Mutating an antibody Fv against a Bacillota thioredoxin

The target is a thioredoxin from Bacillota: MLHLTAKNFDSEVMHESLPVVVMFYAVWCGKCAMMKPIAEEAEKKYKNRKKIKFCEVEIEESELLAAEYDTEIVPTFICFKNGRIVGTMRGIIDEEVFHERIQKIFRNS

The starting binder is an antibody Fv: VH: EVQLVQSGAEVKKPGSSVKVSCKASGGTFSNYAFSWVRQAPGQGLEWMGGIPPFYDVTNYAQKFQGRVTITADESTSTAYMELSSLRSEDTAVYYCARGVGKSLSGFLSWGQGTLVTVSS VL: NFMLTQPHSVSESPGKTVTISCTRSSGDIVLNFVYWYQQRPGSAPTTVIYRNDQRPSGVPDRFSGSIDSSSNSASLTISGLKTEDEADYYCQSLDASTRNLVFGGGTKLTVL

In silico complex, binder last:
Amino acid sequence: MLHLTAKNFDSEVMHESLPVVVMFYAVWCGKCAMMKPIAEEAEKKYKNRKKIKFCEVEIEESELLAAEYDTEIVPTFICFKNGRIVGTMRGIIDEEVFHERIQKIFRNS
Amino acid sequence: EVQLVQSGAEVKKPGSSVKVSCKASGGTFSNYAFSWVRQAPGQGLEWMGGIPPFYDVTNYAQKFQGRVTITADESTSTAYMELSSLRSEDTAVYYCARGVGKSLSGFLSWGQGTLVTVSS
Amino acid sequence: NFMLTQPHSVSESPGKTVTISCTRSSGDIVLNFVYWYQQRPGSAPTTVIYRNDQRPSGVPDRFSGSIDSSSNSASLTISGLKTEDEADYYCQSLDASTRNLVFGGGTKLTVL
Repeated sequence: MLHLTAKNFDSEVMHESLPVVVMFYAVWCGKCAMMKPIAEEAEKKYKNRKKIKFCEVEIEESELLAAEYDTEIVPTFICFKNGRIVGTMRGIIDEEVFHERIQKIFRNS
Repeated sequence: EVQLVQSGAEVKKPGSSVKVSCKASGGTFSNYAFSWVRQAPGQGLEWMGGIPPFYDVTNYAQKFQGRVTITADESTSTAYMELSSLRSEDTAVYYCARGVGKSLSGFLSWGQGTLVTVSS
Repeated sequence: NFMLTQPHSVSESPGKTVTISCTRSSGDIVLNFVYWYQQRPGSAPTTVIYRNDQRPSGVPDRFSGSIDSSSNSASLTISGLKTEDEADYYCQSLDASTRNLVFGGGTKLTVL
């Protein structure tokens, strides 16, 4: 997934025309380690058919950015469309449910 | 209001251990990270380590790894720091500090400090 | 690993304004919050600025914090200086690569 900090977040997320899913995580977080392969497989699935951009933010590397989006609970997935938050998902989510929520969030927005 | 009240001053011999307590009042104890910071006479502040609210992920400064143990007891709202194998250069004031929420990034509240003197 | 560099000492007259700098040696200062602590002689530190520019309850609005990305530095500004502001001041930030907290060396403020 594309790695973000405060330096590239605005251009890569807020000015992106595609739907964007941003995973906020910590390197010490076991739940994040479990969810990262699921997010990477979702990135592959949505690359060619229903293009969705997947990005990641490490919360200790980018404290100001993480604080802006209230991401003390990790992993947190924030869904953006046209620079606006359209959905949020937190914690461990089964792969099938993860895909269903992403599709519902972006369809209903 | 948050108050952090530390245990009293201690005089220790080289090679011994010290355990300093920090009792917190105000707010929910499990919502905050706690750190220990020391200050040798005439010197600056030195971070020793911290414990986030989940208690699974204690982090120590590399200098103190293997000698320091930081713990917390939610039932008594008390954080602890134990420093072993004491040397004369460990003579310092030891401060507990409470984070801004769950993050170990910095502090809003400080304890009064505990003087630990290591002498033979 | 980075260092935070502060001037060793600064002085200014009562009623005037002083600025204390805090320069990060590597990596971008804008990525991590900067905190400022005041320590009077014989006393515990107290927080005067948190998260770059926020004041805790009870800290006068003459204390302010700022970040300058072009110089990779933070600043503590104290306006309307009072004799009670005479203290040591420390900046602090998180080193995300080590998960260690880094303090600056401290600045002794003298109010003449």

Numbering is sequential along each chain. Binder residues carry H: or L: for the heavy or light chain, and target residues have no prefix. The structures and all effects on binding are computed predictions, not measurements.

The site centers on an acidic stretch, with Glu60 and Glu61 in a loop and Glu63 in the helix that carries Leu64 and Ala67. Lys7 and Trp28 lie in neighboring loops. At the start, CDR-L1 meets Lys7 and the helix, CDR-L3 covers Glu60 and Glu61, CDR-H3 reaches Glu63, and CDR-H2 rests on Trp28. Each mutant is compared with the baseline, the best design so far.

Tryptophan in place of L:Asp28 in CDR-L1 is computed to be neutral. The aspartate forms a salt bridge with Lys7, whereas the indole lies against that lysine. One interaction seems to substitute for the other, and the baseline stands.

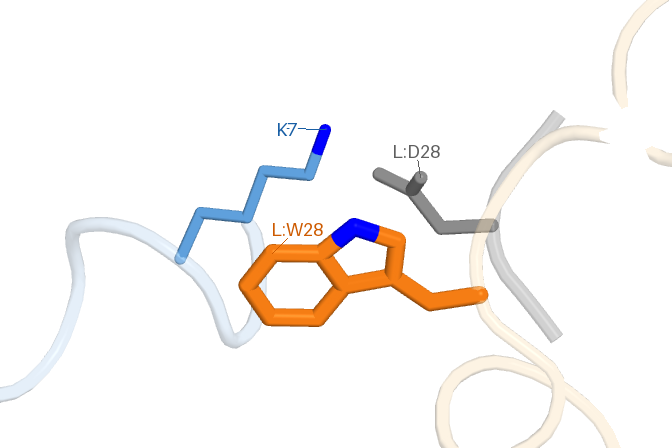
Tryptophan in place of L:Asp28 beside Lys7, with the old side chain gray, the new one orange and the target blue. Throughout, dashed lines are the polar contacts of just the one model drawn; the description keeps to bonds found in a majority of the models.

Glycine in place of L:Asp28, aspartate in place of L:Asn32, tyrosine in place of L:Phe33 and tryptophan in place of L:Leu94 are together computed to be strongly unfavorable. No reliable complex emerges, so we can reason only from the old contacts. L:Asn32 hydrogen-bonds to Glu63 and the Glu60 backbone, and an aspartate would bring negative charge among these acids. Losing the Lys7 salt bridge, or crowding Glu60 where L:Leu94 of CDR-L3 sits, could also contribute.

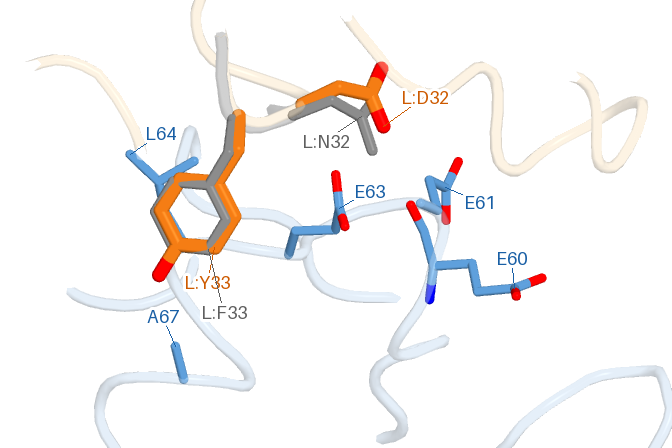
Tyrosine in place of L:Phe33 and aspartate in place of L:Asn32, overlaid on the baseline complex near Glu60, Glu63 and Leu64.

On its own, tyrosine in place of L:Phe33 is computed to make little difference. It keeps the backbone hydrogen bond to Glu63 and the packing against Glu63 and Leu64, losing only the Ala67 contact. The tyrosine alone therefore does not account for the previous result.

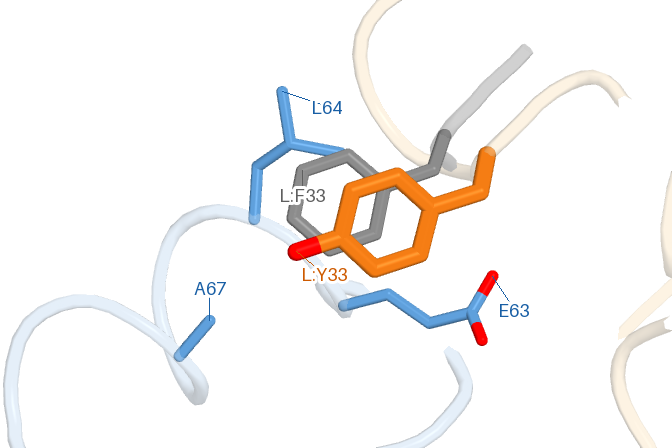
Tyrosine in place of L:Phe33, with Glu63, Leu64 and Ala67.

A mutant with serine in place of H:Thr28, threonine in place of H:Val57, aspartate in place of L:Val30 and asparagine in place of L:Val34 is computed to be neutral. Threonine, much the same shape as valine, preserves the CDR-H2 contact with Trp28. L:30 only grazes Leu64 either way, and H:28 and L:34 make no lasting contact.

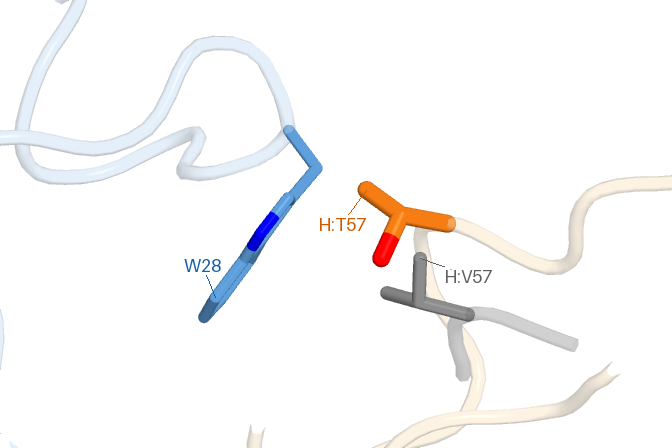
Threonine in place of H:Val57, beside Trp28.

Combining serine in place of H:Lys102, phenylalanine in place of L:Val30, arginine in place of L:Asn32 and tyrosine in place of L:Arg99 is computed to be highly unfavorable, and the Fv can no longer be placed with confidence. The first two positions have little contact to lose. The likelier causes are disruption of the L:Asn32 hydrogen bonds and removal of the salt bridge from L:Arg99, in CDR-L3, to Glu60.

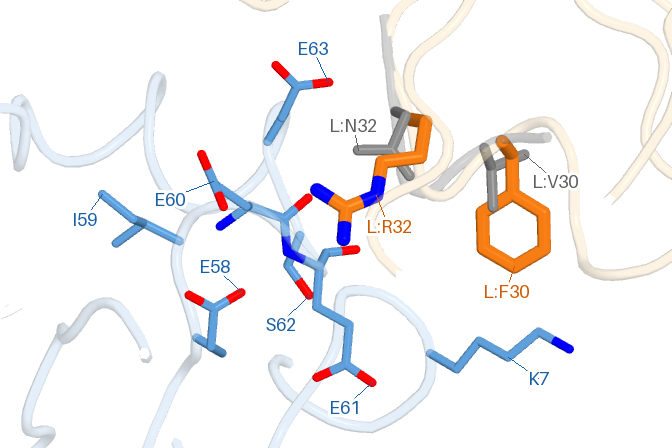
Arginine in place of L:Asn32 and phenylalanine in place of L:Val30, overlaid on the baseline complex with Lys7 and Glu58 through Glu63.

Tyrosine in place of L:Arg99, as a single mutation, is computed to be strongly unfavorable. It is enough to leave the complex undefined. Tyrosine has no positive charge to offer Glu60, which suggests that this salt bridge anchors the interface.

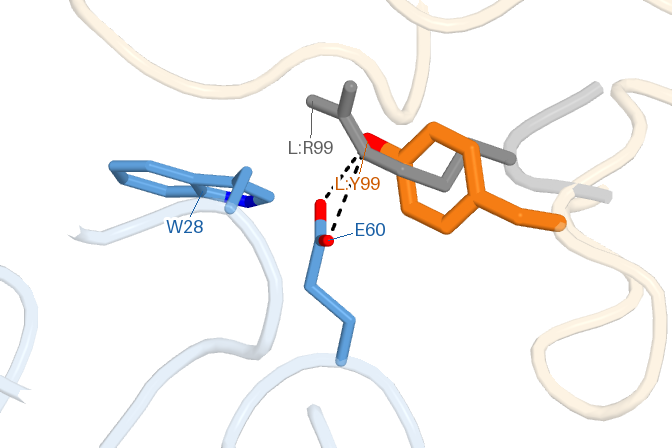
Tyrosine in place of L:Arg99, with Trp28 and Glu60.

With histidine in place of L:Leu31, computed binding is essentially unchanged. Both residues hydrogen-bond to Glu63 from main chain to main chain, which probably explains why the side chain can be exchanged.

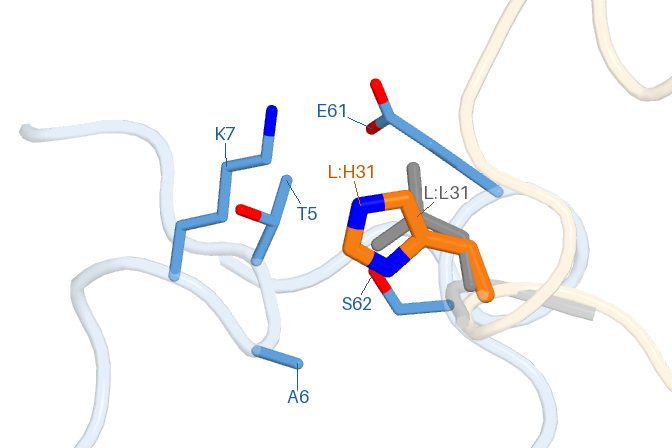
Histidine in place of L:Leu31, near Ala6, Lys7, Glu61 and Ser62.

Arginine in place of H:Lys102, phenylalanine in place of L:Leu31, glutamine in place of L:Arg51 and histidine in place of L:Leu94 are computed to be unfavorable as a set. In the baseline, L:Leu94 lies against Glu60, and L:Arg51 of CDR-L2 brushes Glu72. Altered packing or the loss of a positive charge near an acid may matter, but the mutant's placement is too uncertain to tell.

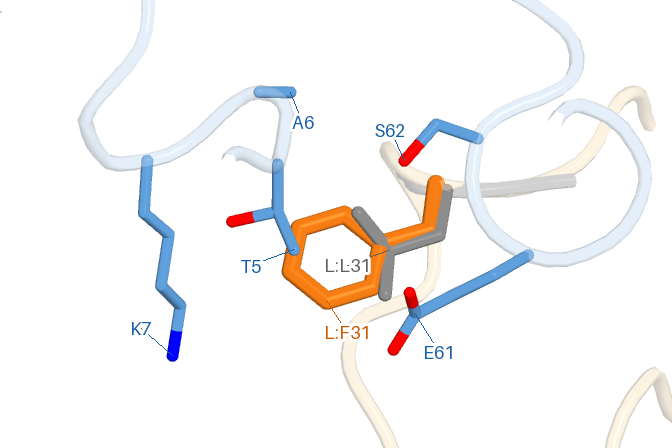
Phenylalanine in place of L:Leu31, near Ala6, Lys7, Glu61 and Ser62.

In CDR-H3, aspartate in place of H:Ser105 is computed to be neutral. A hydrogen bond to Glu63 gives way to a close approach of like charges. Meanwhile H:Tyr55 gains hydrogen bonds to the Glu72 and Val74 backbone and packs against Val74, perhaps offsetting the repulsion.

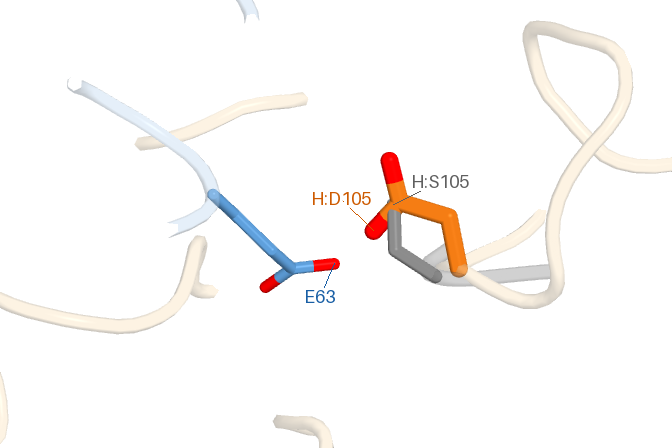
Aspartate in place of H:Ser105, beside Glu63.

Glutamate in place of L:Val30 in CDR-L1 is computed to be favorable, and this mutant becomes the baseline. The contacts do not explain the gain, since both residues merely skim Leu64. Attraction to nearby Lys7 is plausible. The earlier aspartate may have been too short for that, or masked by its companion mutations.

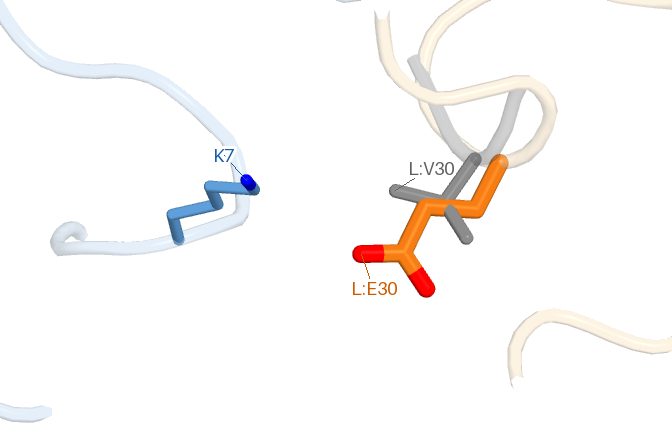
Glutamate in place of L:Val30, with Lys7.

Histidine in place of H:Ser105, arginine in place of L:Leu31, histidine in place of L:Asn32 and leucine in place of L:Phe33 are jointly computed to be very unfavorable. All four original residues hydrogen-bond to Glu63, through side chain or backbone. Changing them at once probably disturbs the fit around that glutamate, though there is no dependable structure to show how.

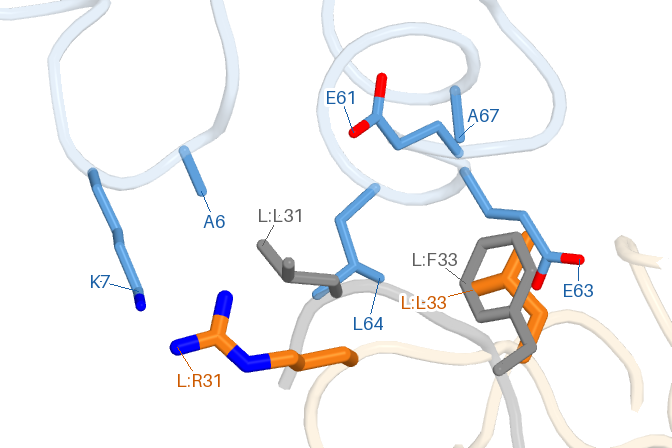
Arginine in place of L:Leu31 and leucine in place of L:Phe33, near Lys7, Glu61, Glu63 and Leu64.

The mutant carrying arginine in place of H:Tyr55, isoleucine in place of L:Leu31, glutamine in place of L:Leu94 and valine in place of L:Ala96 is computed to be strongly unfavorable, with no clear binding mode. The baseline sets H:Tyr55 against Trp28, L:Leu94 against Glu60 and L:Ala96 against Glu61, while the L:Leu31 backbone bonds to Glu63. Packing may suffer in both chains, and no single mutation can be blamed.

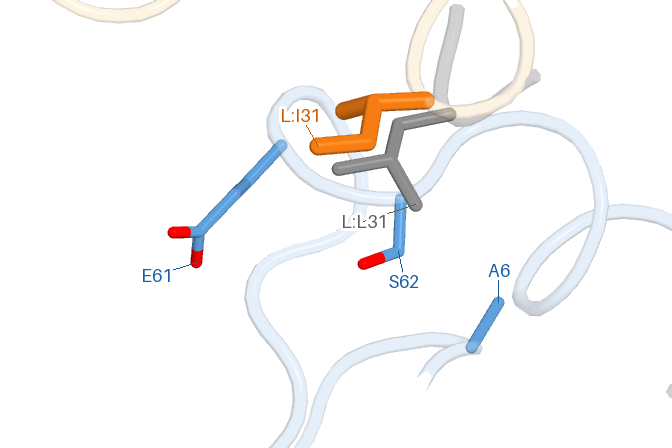
Isoleucine in place of L:Leu31, overlaid on the baseline complex with Ala6, Glu61 and Ser62.

Leucine in place of H:Ser103 in CDR-H3 is computed to be strongly favorable and joins L:Glu30 in the baseline. The serine hardly reaches Glu63, whereas the leucine nestles against Trp28, Ile59 and Glu72, probably burying nonpolar surface that serine cannot cover. Other contacts appear too: H:Phe54 meets Ile73, H:Tyr55 hydrogen-bonds to the Glu72 backbone, and the H:Lys102 backbone bonds to Glu72.

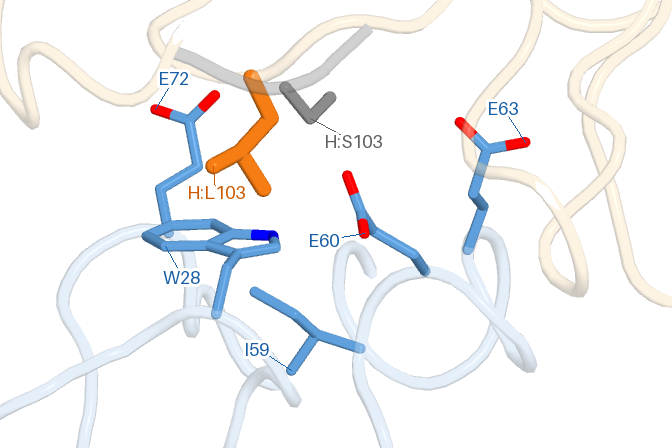
Leucine in place of H:Ser103, with Trp28, Ile59, Glu60, Glu63 and Glu72.

Next door, isoleucine in place of H:Leu104 is computed to be neutral and is not kept. The leucine makes only glancing contact with Glu60 and Glu63, and the isoleucine makes none that persists, so little seems to be at stake.

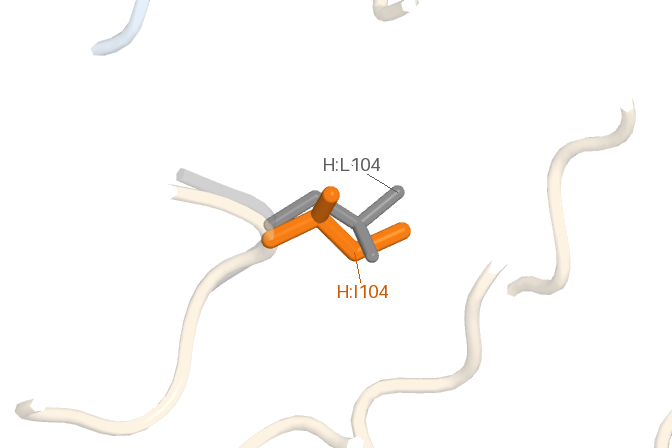
Isoleucine in place of H:Leu104, with no target residue close enough to draw.

Asparagine in place of H:Ser30, methionine in place of H:Pro52, valine in place of H:Pro53 and serine in place of L:Ala96 are together computed to be favorable, and all are kept. The methionine adds a CDR-H2 contact with Trp28 that the proline lacks. H:30 and H:53 still have no stable contact, L:Ser96 lies against Glu60 and Glu61 as the alanine does, and H:Phe54 loses Ile73. The methionine is a tempting explanation, but it is not tested alone, and replacing two prolines could also reshape the loop.

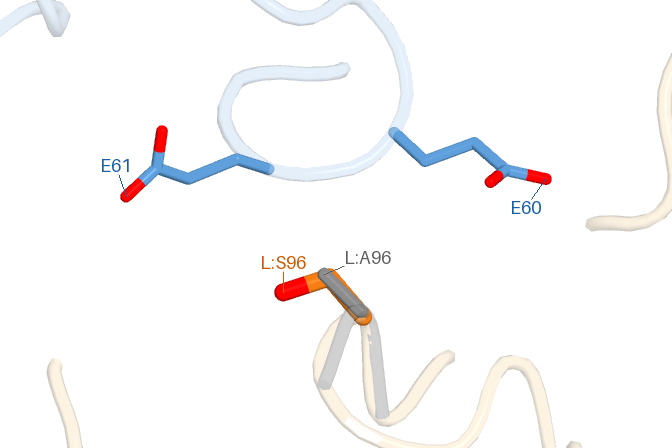
Serine in place of L:Ala96, with Glu60 and Glu61.

This last mutant is the best design of the run, computed to be far more favorable than the start and with a confidently predicted interface. It carries the new residues H:Asn30, H:Met52, H:Val53, H:Leu103, L:Glu30 and L:Ser96: VH: EVQLVQSGAEVKKPGSSVKVSCKASGGTFNNYAFSWVRQAPGQGLEWMGGIMVFYDVTNYAQKFQGRVTITADESTSTAYMELSSLRSEDTAVYYCARGVGKLLSGFLSWGQGTLVTVSS VL: NFMLTQPHSVSESPGKTVTISCTRSSGDIELNFVYWYQQRPGSAPTTVIYRNDQRPSGVPDRFSGSIDSSSNSASLTISGLKTEDEADYYCQSLDSSTRNLVFGGGTKLTVL

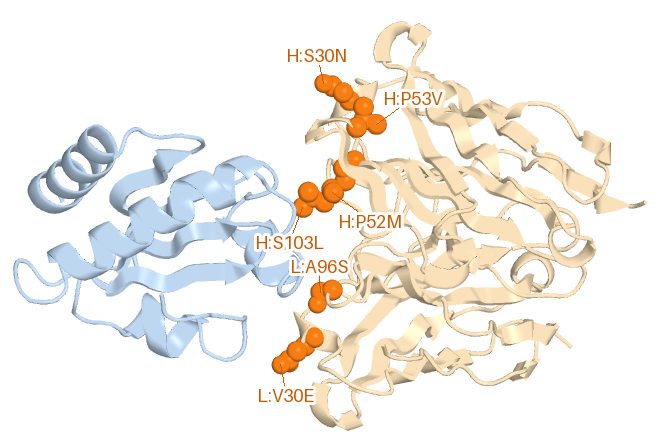
The final complex, with the target pale blue, the binder pale orange and side chains that differ from the start as orange spheres.

Against this thioredoxin, the predictions favor a binder that pairs polar recognition of the acidic stretch with hydrophobic packing around Trp28. Glu60 calls for the positive charge of L:Arg99, with L:Leu94 and a small residue at L:96 alongside. Glu63 is held by the L:31 backbone, the neutral hydrogen-bonding side chains of L:Asn32 and H:Ser105, and an aromatic residue at L:33, either phenylalanine or tyrosine. Lys7 suits acidic partners and forms salt bridges with both L:Asp28 and L:Glu30 in the final model, although L:28 also accepts tryptophan.

On the heavy chain, the predictions favor leucine at H:103 to cover Trp28 and Ile59, with H:Met52, H:Tyr55 and H:Val57 gathered around the indole and the tyrosine also bonding to the Glu72 and Val74 backbone. They argue against giving up the arginine at L:99, and against replacing several residues around Glu60 and Glu63 at once.